# Antibody Fv against a lactococcin 972 family bacteriocin

The target was a lactococcin 972 family bacteriocin from Actinomycetes.

Target sequence: MKTWITRTGAALAAGALPAVSAATQAQALTKSGTHTCDAGGGHVGLRAEQQLLGHTMHFNVGGKTHMVSQRYSYGFNSGLRMTQNWTASSESLLLSGTYGYCYYPY

Starting Fv, with VH and VL each numbered sequentially: VH: EVQLVESGGGLMRPGGSLKLSCAASGFTFSKSRMSWVRQTPEKRLEWVAYINPESLLIYYADTEKGRFTISRDNAKNTLYLQLSSLKIEDTAMYYCVRWPPYEYDSIYWGQGTSVTVSS VL: DIKMTQSPSSMYASLGERVTFTCKASQDVVQFLSWFQQRPGKSPKTLIYRASFLADGVPSRFSGSGSGQDYSLTISSLEYEDMGVYFCLQDFLLPYTFGGGTKLELK

The two are predicted to dock like this:
């Protein structure tokens, strides 16, 4: 049941175009998707994993943003509930260990 | 059913080399983040090495830096750990560990293979 | 590195008691925290992942909670087969690190 909704965006994002900026010296790599947490209290987080340490990972979950440097991986707890669109980006390649998750704040 | 079966452990002298294997089944190995974890004779658990599905991120514990090599063969569903320049302190039970590919999956442990380093 | 502290190193409890294990991280691990049980002579078995999610096949008497730096594992009513050592792990940041374990013995 939950498997047929939460994974379609990441696997089949054929229509989504990465934005090409005018400053193209290092182009950010992006993964995106949708993650759903139940109405009973689950909040949406986003884990990202990148290949190269020296780059900044950018997190967006439902418009809440965060940045992390000097890490191969990180998890951002958005505080938002229910279904959220998420995007992770970096100047480094984002790896398959990049995914949405649910957490309970207490 | 997820299974992780380690092999290749044994008794070694200091300075020796040994290659551990972990045969995986019951899940998509080629999409899974993997590690080796060891348990010392004092029963402490120590993470040893990490490898992502594509072998694009590999990270070692500081104590093993330069002596151990983690690798994988996704066609054979097998994880490897090459141990080199073995020390007595490397004596442990070595476990293959699968990290979740996404949020709703658990962490799985193998049965372990024993490595003993003594002079 | 994130240090994981479990105390006490041993505890004794009677069948049917509620038992609570604690694990403290040296920094926020964002609920990337798991609990494992190790019975004598066996490999570790995952009980709880992501702080509060029960692993498949684990009895409902086990539960996990916590956030930030402070996490707990609870057995609501201790059973004979629960004897063993309990470890916590953070898999938030490399290098991943384990707590020192708490040994549970029956009175």
């Amino acid at each position: 049941m939950k498997t047929w909704i939460t994974r379609t965006g990441a696997a089949l994002a054929a229509g989504a175009l990465p934005a090409v900026s005018a400053a193209t010296q290092a182009q950010a790599l992006t993964k995106s998707g949708t993650h759903t947490c139940d109405a009973g209290g689950g909040h949406v987080g986003l884990r990202a994993e990148q290949q190269l340490l020296g780059h900044t990972m950018h997190f967006n979950v439902g418009g809440k943003t965060h940045m992390v440097s000097q890490r191969y991986s990180y998890g951002f707890n958005s505080g938002l509930r229910m279904t959220q669109n998420w995007t992770a980006s970096s100047e480094s390649l984002l790896l398959s260990g990049t995914y949405g998750y649910c957490y309970y704040p207490y | 059913e997820v299974q992780l079966v380690e092999s290749g452990g044994g008794l070694m002298r200091p300075g020796g080399s040994l290659k551990l294997s972990c045969a995986a089944s019951g899940f998509t190995f080629s999409k899974s983040r993997m590690s080796w974890v060891r348990q010392t004779p004092e029963k402490r658990l120590e993470w040893v090495a990490y490898i992502n599905p594509e072998s694009l991120l590999i990270y070692y514990a500081d104590t093993e830096k330069g002596r151990f090599t983690i690798s994988r063969d996704n066609a054979k569903n097998t994880l490897y750990l090459q141990l080199s320049s073995l020390k007595i302190e490397d004596t442990a039970m070595y476990y293959c560990v699968r990290w979740p590919p996404y949020e709703y999956d658990s962490i799985y442990w193998g049965q372990g293979t024993s490595v003993t380093v003594s002079s | 590195d994130i240090k994981m502290t479990q105390s006490p190193s041993s505890m004794y409890a009677s069948l049917g008691e509620r038992v609570t294990f604690t694990c403290k991280a040296s920094q926020d691990v964002v609920q990337f925290l798991s609990w494992f049980q190790q019975r004598p002579g066996k490999s570790p078995k995952t009980l709880i992942y992501r702080a509060s999610f029960l692993a498949d096949g684990v009895p409902s008497r086990f539960s996990g909670s916590g956030s930030g730096q402070d996490y707990s594992l609870t057995i609501s009513s201790l059973e004979y087969e629960d004897m063993g050592v309990y470890f916590c792990l953070q898999d938030f940041l490399l290098p991943y690190t384990f707590g020192g374990g708490t040994k549970l013995e029956l009175k």

Every structure and binding effect described here was predicted by computation, not measured.

## The VL loops

Round 1 combined VL Val30→Leu and VL Phe53→Leu. Val30 had grazed target Gly75, Asn77 and Tyr101, and Phe53 had rested on target Cys102 and Tyr104. The predicted effect on binding was favorable, and the variant became the parent. Leu30 settled against Gly75 and Asn77, Leu53 made no lasting contact, and VL Leu93 gained target Tyr74. The longer reach at position 30 may have outweighed the lost aromatic packing, though neither replacement was tested alone.

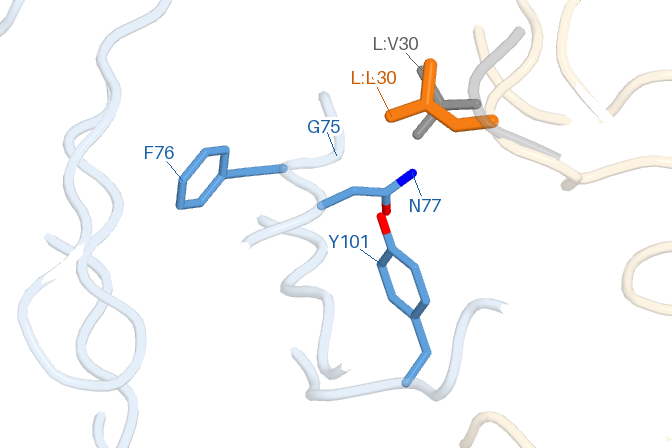
VL Val30→Leu, with the old side chain gray, the new one orange, and target Gly75, Asn77 and Tyr101 blue. Each close-up shows one of several predicted models, with close polar atoms joined by dashes; a bond that most other predictions lack is treated as absent in the text.

Round 2 tried VH Pro101→Lys, VL Phe92→Met and VL Tyr96→Arg. Pro101 had brushed target Ser96 and Tyr99, Phe92 had lain against target Tyr74, and Tyr96 had just reached target Arg47. Against the parent, the variant was predicted to bind far more weakly. No reliable pose emerged. Added positive charge near Arg47 was one plausible cause.

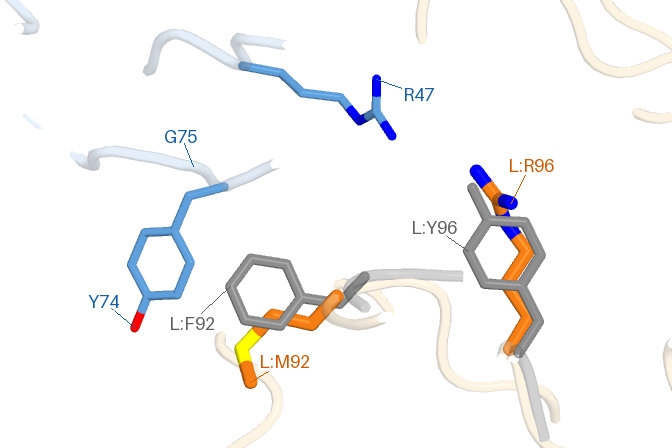
VL Phe92→Met and Tyr96→Arg on the parent's pose, near target Arg47, Tyr74 and Gly75.

Round 3 paired VH Pro53→His with VL Arg50→Trp. Pro53 had grazed target Ser96, while Arg50 had leaned on target Tyr101 and hydrogen-bonded to the Cys102 backbone. Per the model, the pair probably lowered affinity sharply. The variant could not be placed with confidence, but a rigid indole seemed unlikely to reproduce arginine's bond.

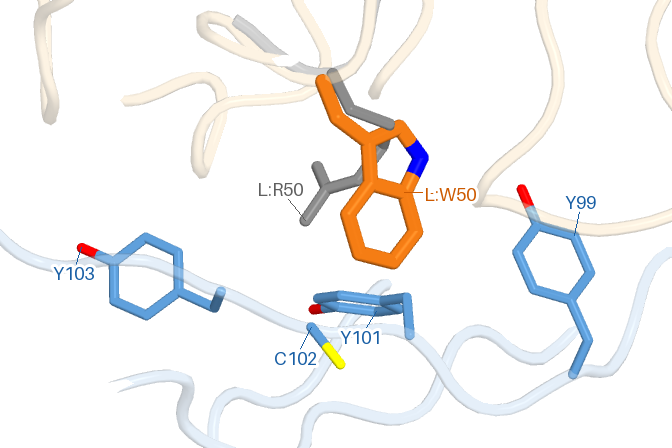
VL Arg50→Trp on the parent's pose, beside target Tyr101 and Cys102.

## CDR-H2 and the surrounding loops

Round 4 introduced VH Leu57→His and VL Leu93→Ala. Leu57 had nestled among target Glu49, Tyr72 and Leu95, and Leu93 against target Arg71 and Tyr74. The replacements greatly weakened predicted binding. The pose was uncertain, and losing nonpolar surface at two patches may have been responsible.

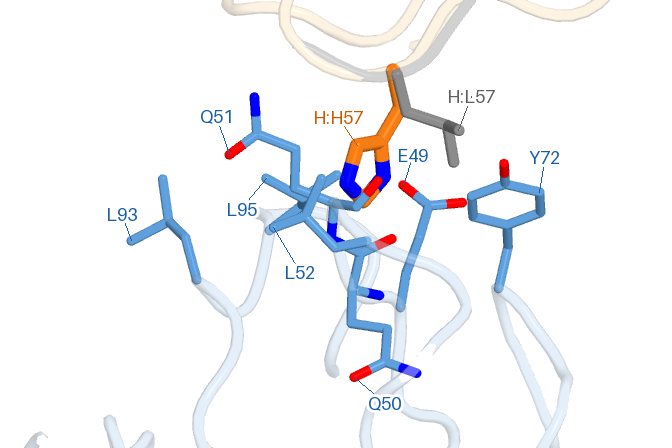
VH Leu57→His on the parent's pose, among target Glu49, Tyr72 and Leu95.

Round 5 made VH Asn52→Phe and VL Gln31→Trp. Asn52 had contacted target Leu95, and Gln31 had hydrogen-bonded to the backbone of target Tyr104. The modelled complex held together far less tightly than the parent's. It had no dependable geometry, perhaps because large rings did not fit where the smaller amides had sat.

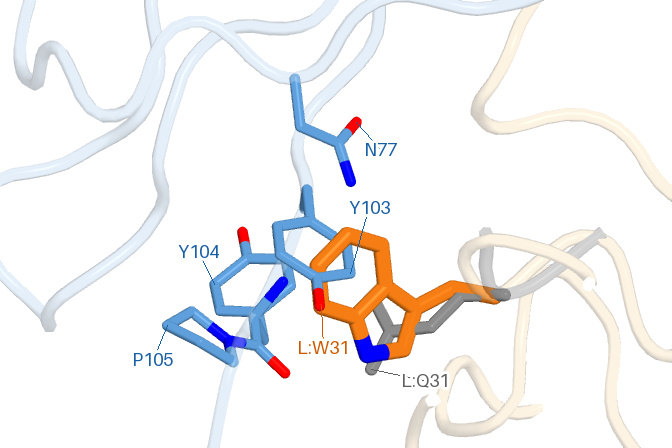
VL Gln31→Trp on the parent's pose, near target Tyr103 and Tyr104.

Round 6 combined VH Glu54→Gly, VL Arg50→Ile and VL Phe92→Val. On the target, Glu54 had skimmed Ser96, Arg50 had held Tyr101 and the Cys102 backbone, and Phe92 had covered Tyr74. The computed effect on binding was severely detrimental. No trustworthy pose was found. Isoleucine could not supply arginine's side-chain hydrogen bond, and valine probably offered Tyr74 less surface.

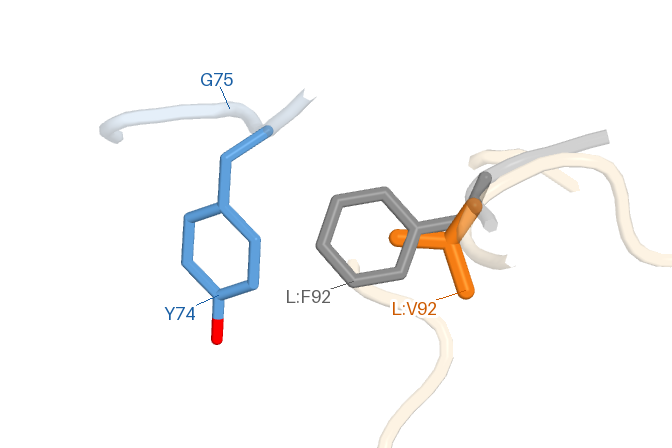
VL Phe92→Val on the parent's pose, beside target Tyr74 and Gly75.

Round 7 tried VH Leu57→Arg, Glu103→Gly and Tyr104→Leu. Leu57 had met target Glu49, Tyr72 and Leu95. In CDR-H3, Glu103 had rested on target Tyr101 and hydrogen-bonded to His35 and the Cys102 backbone, while VH Tyr104 had grazed target His35, Thr36 and Cys102. The variant was expected to bind much more weakly than the parent. Its placement was unresolved, plausibly because it gave up a nonpolar contact and a polar anchor together.

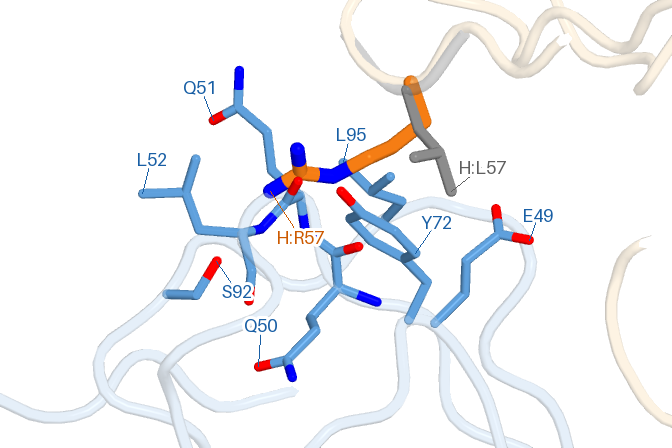
VH Leu57→Arg on the parent's pose, among target Glu49, Tyr72 and Leu95.

Round 8 paired VH Tyr50→Arg with VH Pro100→Leu. Tyr50 had pressed against target Glu49 and hydrogen-bonded to it, whereas Pro100 had no consistent contact. According to the model, affinity probably fell steeply. No convincing pose remained. Although arginine could in principle pair with Glu49, nearby target Arg47 may have repelled it, or losing the proline may have reshaped CDR-H3.

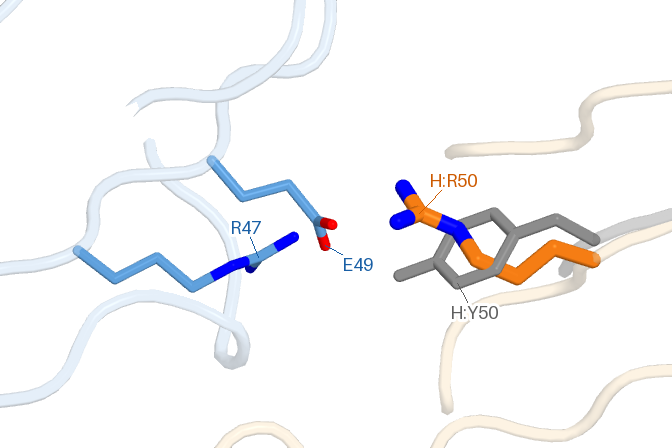
VH Tyr50→Arg on the parent's pose, near target Arg47 and Glu49.

## CDR-H3 and the rest of the VH face

Round 9 made VH Lys31→Asn and VH Glu103→Leu. Lys31 had no regular partner, while Glu103 had engaged target His35, Tyr101 and Cys102. The pair weakened modelled binding by a wide margin. Neither new residue kept hold of the target, although VH Arg33 gained a hydrogen bond to target Tyr99. Loss of the glutamate's hydrogen bonds was the likelier cause.

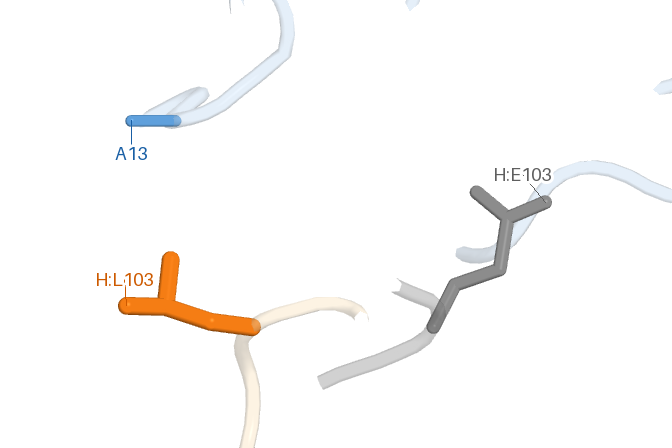
VH Glu103→Leu, with the parent laid onto the variant's pose and target Ala13 drawn.

Round 10 introduced VH Leu57→Met and VH Tyr59→Trp. Both old residues had lain against target Tyr72, and Leu57 also against Glu49 and Leu95. The complex was predicted to be less tight than the parent's. Met57 kept the same partners, but Trp59 only skimmed Tyr72. That looser fit may have outweighed new packing of VL Phe92 against target Gly75 and a hydrogen bond from VL Tyr96 to target Arg47.

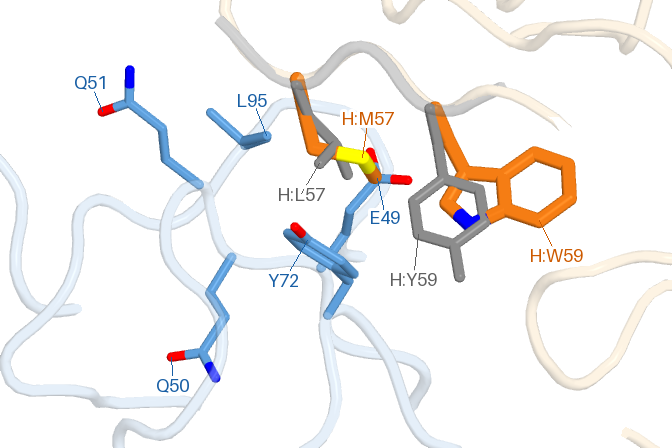
VH Leu57→Met and Tyr59→Trp, with target Glu49, Tyr72 and Leu95.

Round 11 combined VH Pro101→Thr and VH Tyr102→Gly. Both old residues had lightly touched target Tyr99, and Pro101 also Ser96. The effect on predicted binding was favorable, and this became the parent. The new residues still only grazed Tyr99, but the pose shifted. VH Arg33 formed a salt bridge with target Glu49, VH Glu54 hydrogen-bonded to target Ser96, and the VL Leu30 backbone bonded to target Asn77, while VL Phe32 left target Arg47. A smaller, more flexible loop may have let its neighbours seat better.

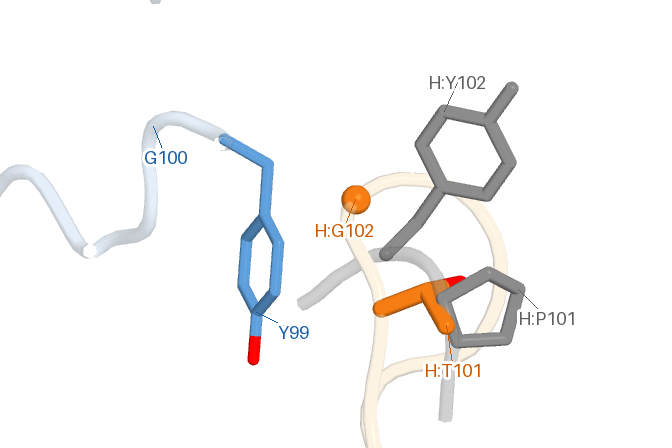
VH Pro101→Thr and Tyr102→Gly, beside target Tyr99 and Gly100.

Round 12 tried VH Asn52→Asp, VL Val29→Ile and VL Leu53→His. In this parent, Asn52 had brushed target Glu49 and Leu95, Val29 had no stable contact, and Leu53 had rested on target Tyr104. The variant was computed to bind more tightly than the parent and replaced it. Asp52 packed against Leu95, while Ile29 and His53 had no steady partners. The pose moved again, bringing VH Arg33, VH Pro53 and VL Gln31 against target Gly97, Ser96 and Tyr103, respectively. The recent Glu54 and Leu30 hydrogen bonds disappeared, as did packing between VL Arg50 and target Tyr103. These trades did not clearly explain the gain.

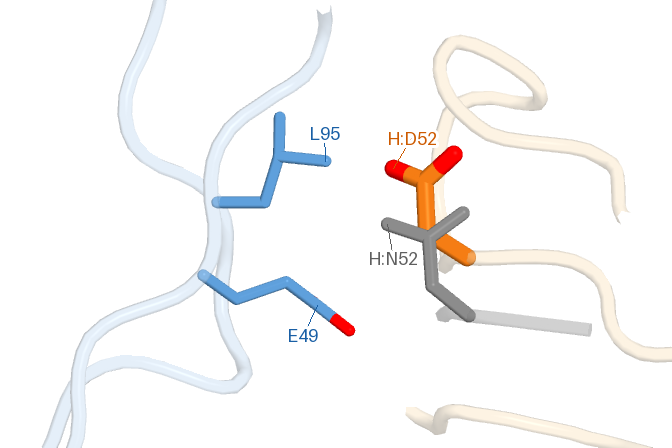
VH Asn52→Asp, with target Glu49 and Leu95.

## CDR-L1 and the contacts at target Arg47 and Glu49

Round 13 paired VH Tyr50→Trp with VL Leu30→Tyr. Tyr50 had hydrogen-bonded to target Glu49, and Leu30 had sat on target Gly75 and Asn77. Per the model, the pair probably cost a great deal of affinity. Trp50 hardly reached Glu49, and Tyr30 lay against target Asn77 and Tyr103. Despite some new packing elsewhere, VH Leu56 lost its backbone bond to target Gln51, and VH Leu57 left Glu49. The bulkier rings may have unseated CDR-H2.

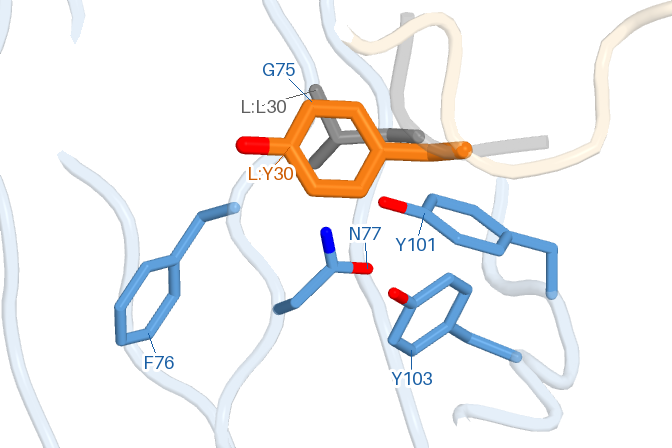
VL Leu30→Tyr, near target Gly75, Asn77 and Tyr103.

Round 14 made VH Thr101→Tyr, VH Gly102→Trp and VL Gln31→Leu. Both VH residues had grazed target Tyr99, and Thr101 also Ser96. Gln31 had met target Tyr103 and Tyr104, bonding to the latter's backbone. The replacements weakened computed binding substantially. In a shifted pose, the new rings made only glancing contact, and Leu31 kept just Tyr103. VL Ser67 left Tyr103, and the VL Asp91 and Phe92 backbones lost their bonds to target Arg47. Loop bulk and the missing amide could both have contributed.

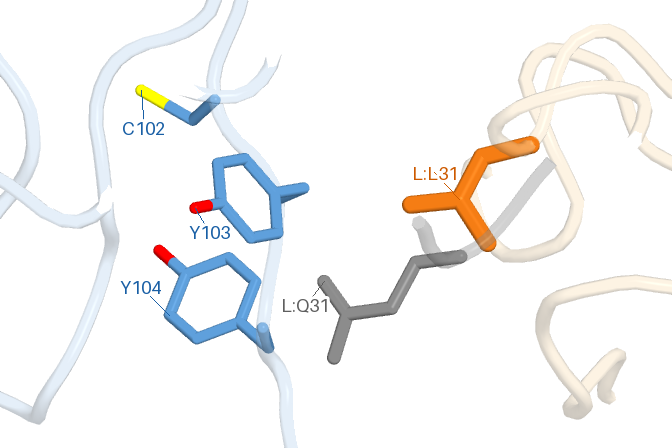
VL Gln31→Leu, beside target Cys102, Tyr103 and Tyr104.

Round 15 combined VH Arg33→Lys and VL Leu30→Phe. Arg33, close to the like-charged target Arg47, had formed a salt bridge with Glu49 and lain on Gly97. Leu30 had covered target Gly75 and Asn77. The predicted complex was far less tight than the parent's. Lys33 kept the salt bridge but lost Gly97, and Phe30 traded Asn77 for target Tyr74. VH Leu57, VL Gln31 and VL Ser67 also lost packing, suggesting that shape mattered beyond charge and hydrophobicity.

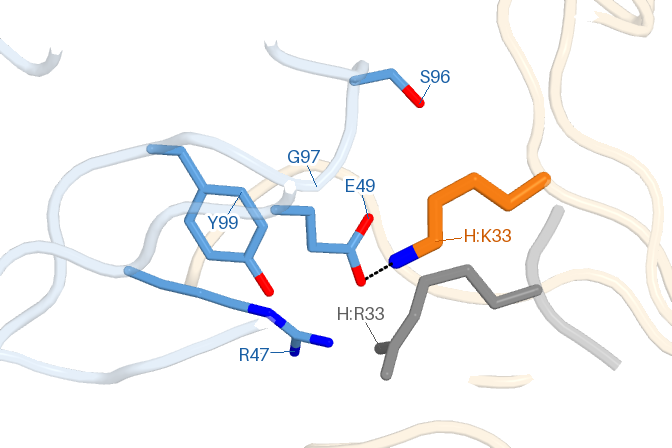
VH Arg33→Lys, with target Arg47, Glu49 and Gly97.

## The whole interface

The best design came from round 12 and was predicted to bind far better than the start. It carried VH Asn52→Asp, Pro101→Thr and Tyr102→Gly, and VL Val29→Ile, Val30→Leu and Phe53→His.

Final Fv: VH: EVQLVESGGGLMRPGGSLKLSCAASGFTFSKSRMSWVRQTPEKRLEWVAYIDPESLLIYYADTEKGRFTISRDNAKNTLYLQLSSLKIEDTAMYYCVRWPTGEYDSIYWGQGTSVTVSS VL: DIKMTQSPSSMYASLGERVTFTCKASQDILQFLSWFQQRPGKSPKTLIYRASHLADGVPSRFSGSGSGQDYSLTISSLEYEDMGVYFCLQDFLLPYTFGGGTKLELK

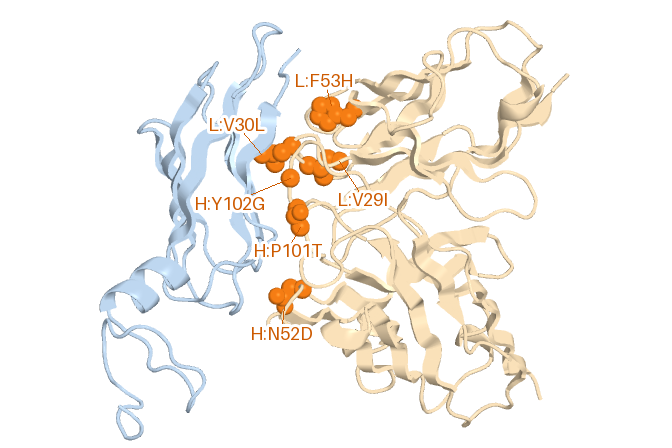
The final complex, with the target pale blue, the Fv pale orange, and side chains that differ from the start as orange spheres.

Because replacements always came in groups, preferences at single positions remained inferences. In VH, the predictions favored Arg33 and Tyr50 as polar partners for target Glu49, with Leu56, Leu57 and Tyr59 covering the patch formed by target Gln51, Tyr72 and Leu95. They also favored compact residues at VH 52, 101 and 102, and a hydrogen-bonding glutamate at VH 103 facing target His35 and Cys102.

In VL, they favored a medium aliphatic side chain at 30, Gln31 and Arg50 for bonds to the target backbone, and nonpolar Phe32, Phe92 and Leu93 against the target's tyrosines, with CDR-L3 hydrogen-bonding to target Arg47. They disfavored variants that removed these polar anchors, added positive charge near Arg47, or put larger aromatic rings at VL 30 or 31 or in CDR-H2 or CDR-H3.